# A Two-Helix Minibinder on Diaminopimelate Epimerase

## The starting design and its seat

The target was diaminopimelate epimerase from Gammaproteobacteria, an enzyme of bacterial lysine and cell-wall synthesis. The sequence used may be one domain of it.

Target sequence: MSKQLKFSKMHGLGNDFAVIDASQLAFVLDTQVIAALGQRKTGIGFDQLLVVEAASQPDVDFDYRIFNTDGSEVEHCGNGARCFAKFVHDKGLSDKTQLRVKIKKGIIGITYHNDDHIEVDMGKPILTPAEVPFAVNGQQLCSDDRYQLQYQLLLGGQTIPAAVLSLGNPHIVFLVSNVWELEIAELGNAIQQSAYFPQSVNVNFAEIIDEHMLSLRTYERGVGETHACGTGACAAVYAAHDLGVLTSPVTVQTRGGKLRIRIDDGCIFMSGPARQVRRAKCMTAWRLCPPIYWLNLKFINYP

The binder was a 67-residue minibinder built from two helices joined by a loop.

Starting binder sequence: MSEEIREILDEAEEKLDEAMEEVREEYAENGGPKNLPEDQQGTDKIVFLIKAKKEVKKARKELDELD

Most of the contacts came from the binder's second helix. Near its start, Leu36 sat among the target's Ile160, Phe174, Leu187 and Phe205, while Asp39 and Thr43 hydrogen-bonded to the target's Ser177. Further along, Ile50 lay against the target's Ile208, Asp210, Glu211 and Val245. Three lysines, 51, 54 and 57, served the target's 243–247 loop and Glu211. From helix 1, Arg24 hydrogen-bonded to the backbone of the target's Ile208 and Ile209.

The structures and the effects on binding are all presumably reasonable guesses from a structure prediction model; none was measured. Each mutant is compared with the parent, the best design up to that point.

## The lysine end of helix 2

For the D39G + K54V mutant, predicted affinity for the target fell relative to the parent, which was kept. Lys54 had hydrogen-bonded to the target's Thr247 and to the backbone of its Gly244 and Leu246, and had lain against its Glu211; Val54 kept only a faint contact with Glu211. Gly39 also lost the hydrogen bond to the target's Ser177. Valine's inability to form such polar contacts probably contributed, but the two mutations could not be separated.

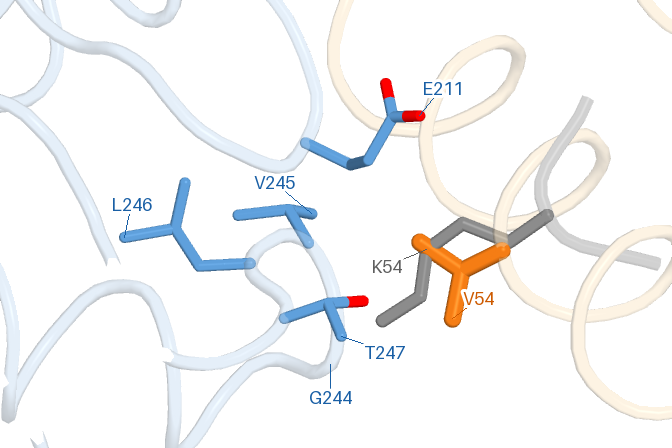
K54V, with the old side chain in gray, the new one in orange, and the target's Glu211, Gly244, Val245, Leu246 and Thr247 in blue. Dashes in these pictures mark polar contacts in a single prediction; the text follows the consensus of the predictions, so the two can differ.

The model suggested that K54H left affinity for the target much lower than before, and the parent stayed in place. Here position 54 changed alone. The binder could no longer be placed with confidence, so no contacts can be described for His54. Histidine is shorter than lysine and mostly uncharged at neutral pH, which may be why it could not stand in beside the target's Glu211 and the neighboring loop.

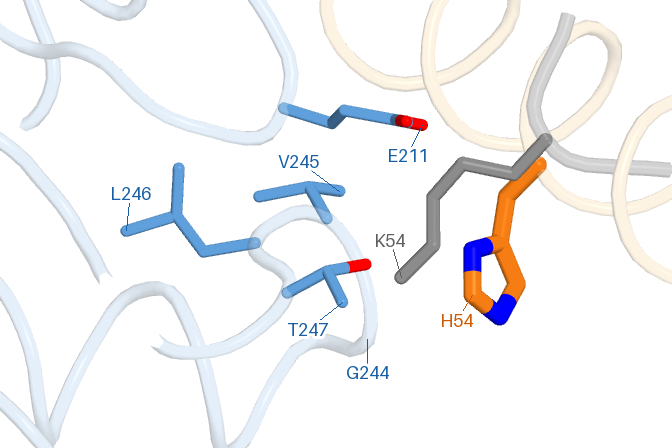
K54H, with the target's Glu211, Gly244, Val245, Leu246 and Thr247.

## The loop and the helices beside it

The K34N + G42N mutant's affinity for the target was estimated to be higher than that of the parent, and it became the new parent. In the loop, Lys34 had made only slight contact with the target's Leu182 and Glu183; Asn34 kept a slight touch on Leu182. In helix 2, Gly42 had made no lasting contact, whereas Asn42 just reached the target's Ser177. These changes are too small to explain the gain, and neither mutation can be given the credit.

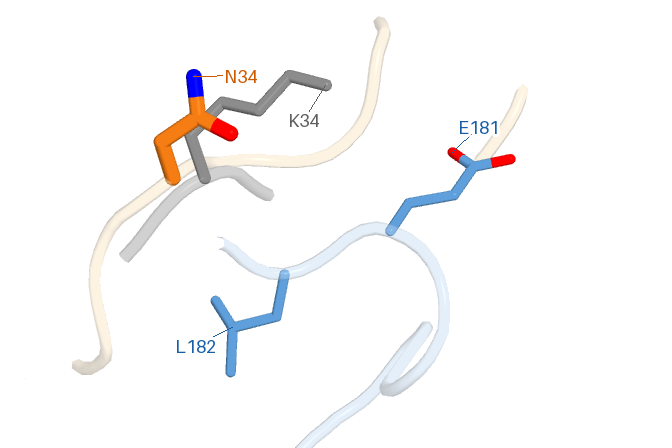
K34N, with the target's Glu181 and Leu182.

For the Y27D + I50E mutant, predicted affinity for the target fell far below the parent's, and the parent was retained. Tyr27 of helix 1 had rested on the target's Ser177 and Asn178, and Ile50 on its Ile208, Asp210, Glu211 and Val245. With both replaced by acids, the model found no dependable placement. A negative charge at position 50, close to the target's Asp210 and Glu211, would be expected to repel, though the pair does not show which mutation did more harm.

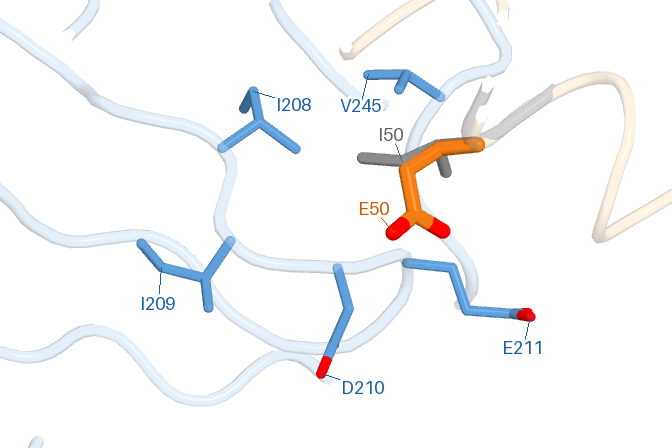
I50E, with the mutant laid onto the earlier design's pose and the target's Ile208, Ile209, Asp210, Glu211 and Val245 drawn.

The model suggested that N34D left affinity for the target lower than before, so Asn34 remained. The slight contact with the target's Leu182 disappeared. Asparagine and aspartate are nearly the same size, so the added negative charge is the likelier cause, perhaps because the target has Glu181 and Glu183 nearby.

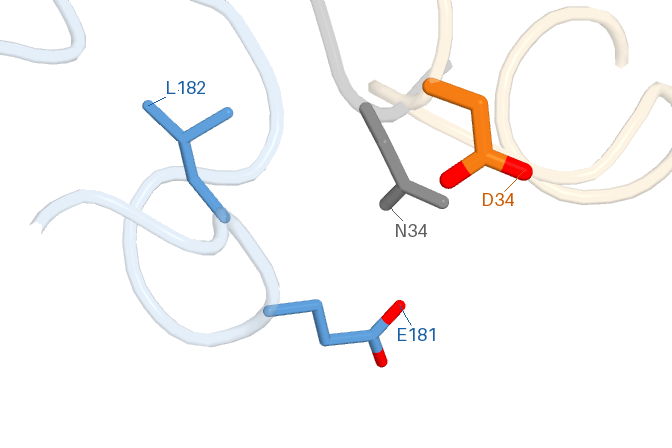
N34D, with the target's Glu181 and Leu182.

The G32F mutant's affinity for the target was estimated to be close to that of the parent, and the mutation was not carried forward. Gly32, in the loop, had only grazed the target's Asn178; Phe32 lay firmly against both Asn178 and Glu181. The contacts do not explain why this extra surface brought no predicted benefit.

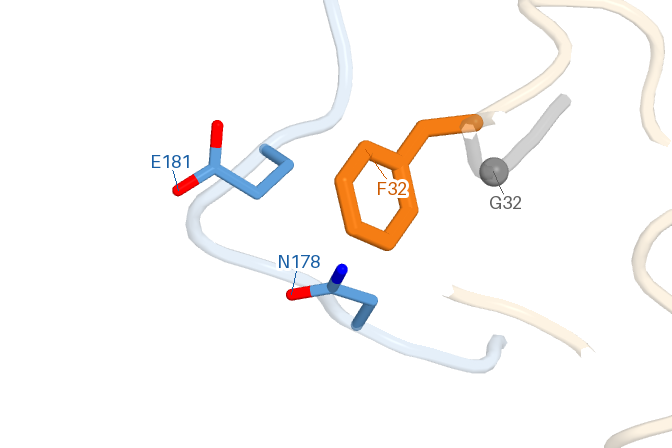
G32F, with the target's Asn178 and Glu181.

## The start of helix 2

For the L36R + K57A mutant, predicted affinity for the target fell steeply relative to the parent, which stayed unchanged. Leu36 had been nestled against the target's Ile160, Phe174 and Phe205; Arg36 made only slight contact with its Leu182. Ala57 gave up a salt bridge with the target's Glu211. Arg24 formed a new salt bridge with the target's Glu207, while Thr43 lost its hydrogen bond to the backbone of Ser177. A charged side chain is poorly suited to a nonpolar surface, but the loss at position 57 may also have counted.

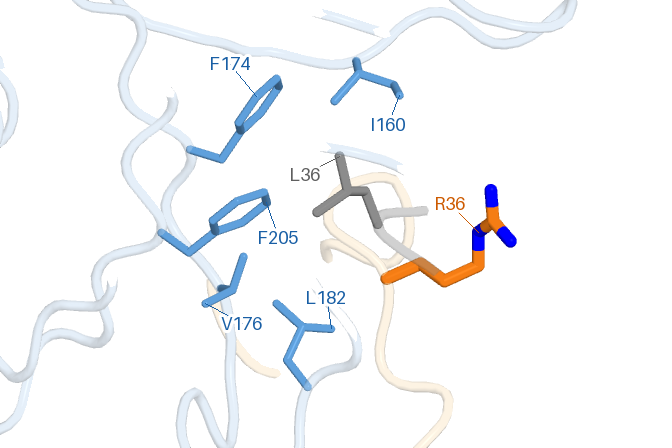
L36R, with the target's Ile160, Phe174, Val176, Leu182 and Phe205.

The model suggested that L36W + D39N left affinity for the target higher than before, and both mutations were carried forward. Trp36 kept the contacts with the target's Phe174 and Phe205, gave up Ile160, and added Val176, Leu182 and Leu187. Asn39 lost Asp39's contact with Val176, and Arg24 lost its hydrogen bonds to the backbone of Ile208 and Ile209. Tryptophan's large nonpolar surface probably suited this patch, although the share owed to D39N remains unknown.

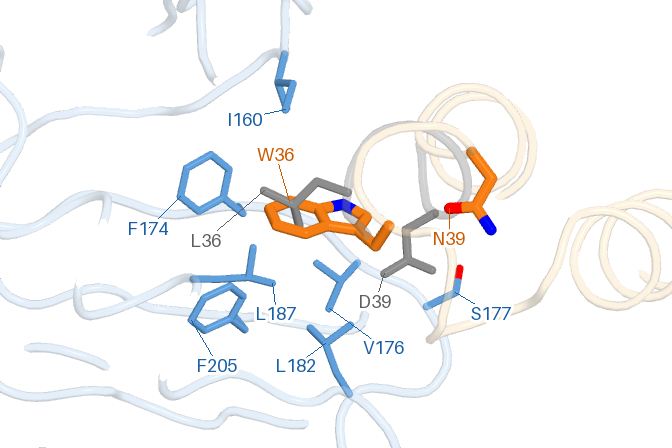
L36W and D39N, with the target's Ile160, Phe174, Val176, Ser177, Leu182, Leu187 and Phe205.

## Helix 1 against Ser177 and Asn178

The Y27F mutant's affinity for the target was estimated to be higher than that of the parent, and Phe27 was adopted. Tyr27 had hydrogen-bonded to the backbone of the target's Ser177 while resting on Ser177 and Asn178. Phe27 lost the hydrogen bond but kept the rest. Elsewhere, Arg24 regained its hydrogen bonds to the backbone of Ile208 and Ile209, and Asn34 gained one to the backbone of Glu183. The less polar side chain may simply have been easier to bury.

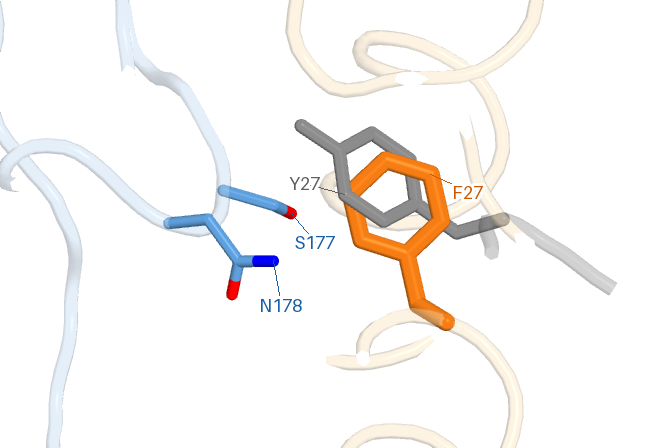
Y27F, with the target's Ser177 and Asn178.

For the F27L mutant, predicted affinity for the target stayed level with the parent's, and Phe27 was kept. Leu27 still lay against the target's Ser177 and Asn178. This suggests that the position needs a sizeable nonpolar side chain rather than an aromatic ring in particular.

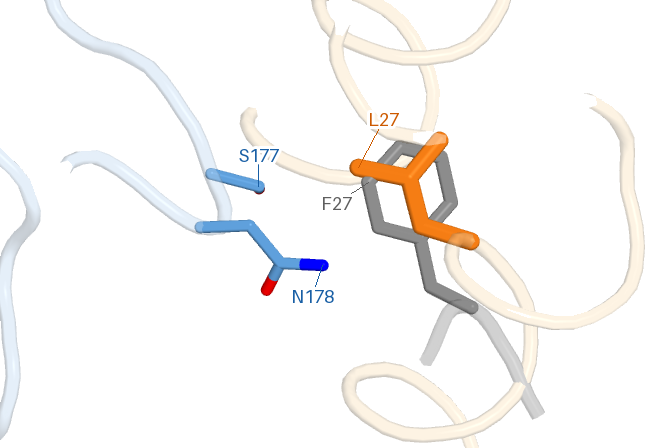
F27L, with the target's Ser177 and Asn178.

## Polar and nonpolar contacts across the interface

The model suggested that N34E + N42D left affinity for the target lower than before, and the parent stood. Asn34 had by then hydrogen-bonded to the backbone of the target's Glu183, and Asn42 to Ser177; neither acid held a lasting contact. Arg24 again lost its hydrogen bonds to Ile208 and Ile209. Glu34 brought negative charge close to the target's Glu183, a plausible source of repulsion, but the pair leaves the blame undivided.

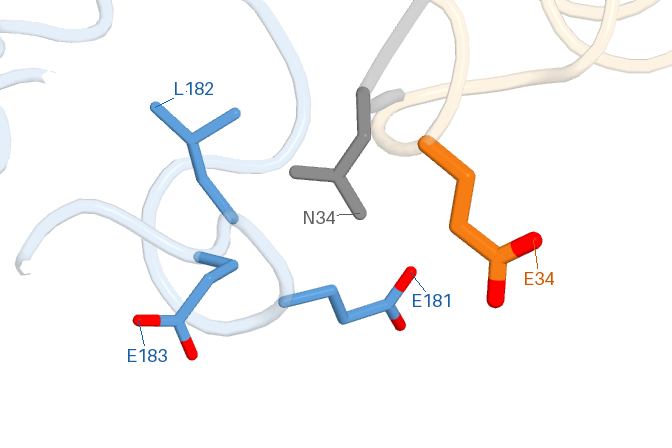
N34E, with the target's Glu181, Leu182 and Glu183.

The K51S mutant's affinity for the target was estimated to be lower than that of the parent, so Lys51 stayed. Lys51 had hydrogen-bonded to the backbone of the target's Leu243 and lain along Gly244 and Val245. Ser51 only brushed the latter two, probably because serine is much shorter.

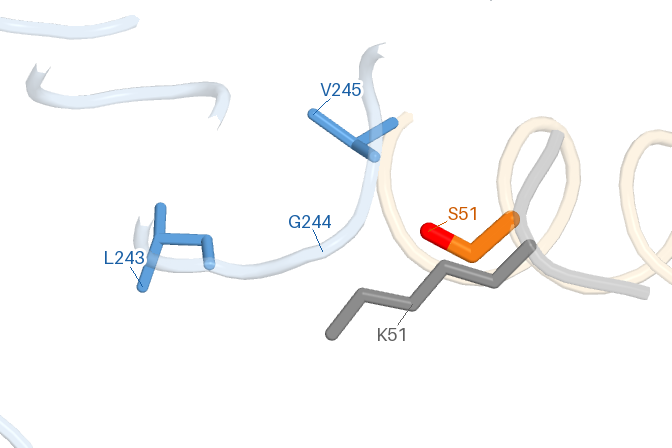
K51S, with the target's Leu243, Gly244 and Val245.

For the A28Q + Q40R mutant, predicted affinity for the target fell relative to the parent, which was retained. Ala28 had touched the target's Asn178 lightly, and Gln28 did not hold even that. Arg40 still lay against Pro161 but lost Gln40's hydrogen bond to the backbone of Leu175. That loss may have mattered, though the mutations were not tested apart.

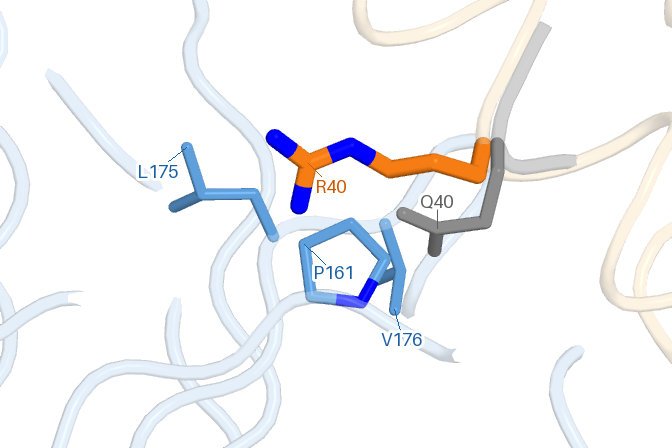
Q40R, with the target's Pro161, Leu175 and Val176.

The model suggested that I50F left affinity for the target much lower than before, and Ile50 remained. No reliable placement was found. Phenylalanine is also nonpolar, so its greater bulk, rather than its polarity, is the likelier problem.

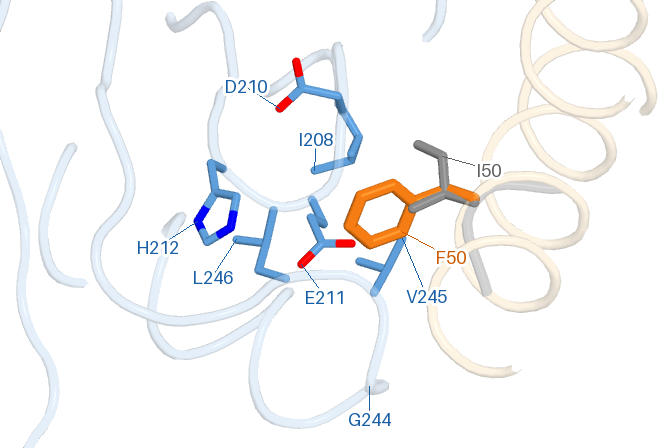
I50F, with the mutant laid onto the earlier design's pose and the target's Ile208, Asp210, Glu211, His212, Gly244, Val245 and Leu246 drawn.

The F27G mutant's affinity for the target was estimated to be lower than that of the parent, and Phe27 was kept. Gly27 no longer held the target's Ser177 and Asn178, and Asn42 lost its contacts with Ser177 as well. Glycine has no side chain to fill the space, which probably accounts for the loss.

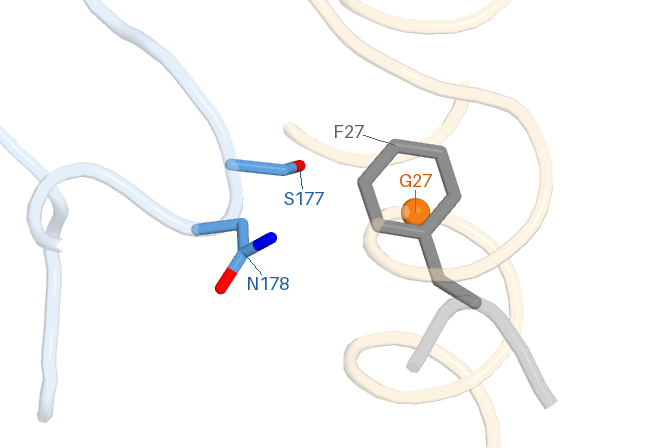
F27G, with the target's Ser177 and Asn178.

For the N42D mutant, predicted affinity for the target fell relative to the parent, and Asn42 was retained. Tested alone, Asp42 lost the hydrogen bond to the target's Ser177, and Arg24 lost those to Ile208 and Ile209. The two side chains are similar in size, so the negative charge is the probable cause.

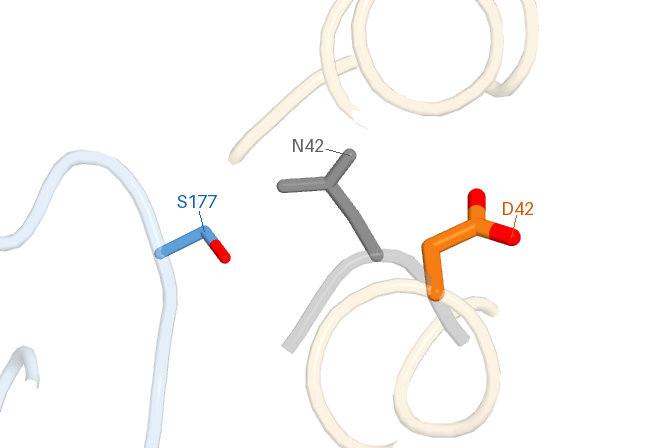
N42D, with the target's Ser177.

The model suggested that Q40E left affinity for the target much lower than before, and the parent was unchanged. Gln40 had rested on the target's Pro161 and hydrogen-bonded to the backbone of Leu175; with Glu40 the model could not settle the binder on the target. Size hardly changed, so the new charge is again the likely reason.

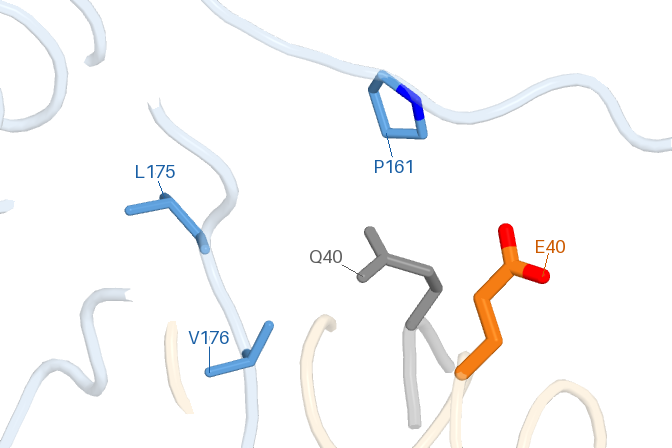
Q40E, with the mutant laid onto the earlier design's pose and the target's Pro161, Leu175 and Val176 drawn.

## The final interface

The best design overall was the Y27F mutant, which also carried K34N, G42N, L36W and D39N. Its predicted affinity was far higher than that of the starting design, and its modelled interface was confident.

Final binder sequence: MSEEIREILDEAEEKLDEAMEEVREEFAENGGPNNWPENQQNTDKIVFLIKAKKEVKKARKELDELD

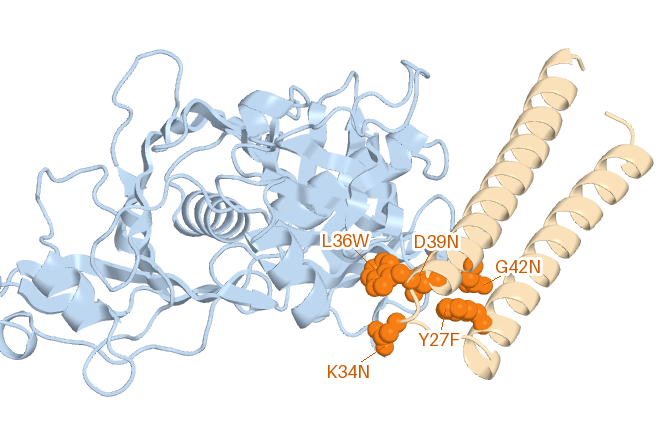
The whole final complex, with the target in pale blue, the binder in pale orange, and the side chains that differ from the start as orange spheres.

## What this target wants from a binder

The predictions favored a nonpolar core flanked by well-placed polar groups. At position 36, a large nonpolar side chain facing the target's Val176, Leu187 and Phe205 looked best and arginine looked poor, though both were tested alongside other mutations. Position 27 favored phenylalanine or leucine against Ser177 and Asn178; glycine was too small. Position 50 favored isoleucine: phenylalanine was strongly disfavored, as was glutamate in a paired mutant.

Around these, the predictions favored lysine at 54 and 51, where it reached the target's 243–247 loop. Lys57, paired with the target's Glu211, was probably useful but was never tested alone. Glutamine suited position 40, and asparagine suited position 42, beside Ser177. Asparagine was also preferred to aspartate at 34, near the target's Glu183.

The clearest thing to avoid was added negative charge: single changes to an acid at 34, 40 and 42 were all predicted to weaken binding. Extra contact was no guarantee of improvement either, as Phe32 showed.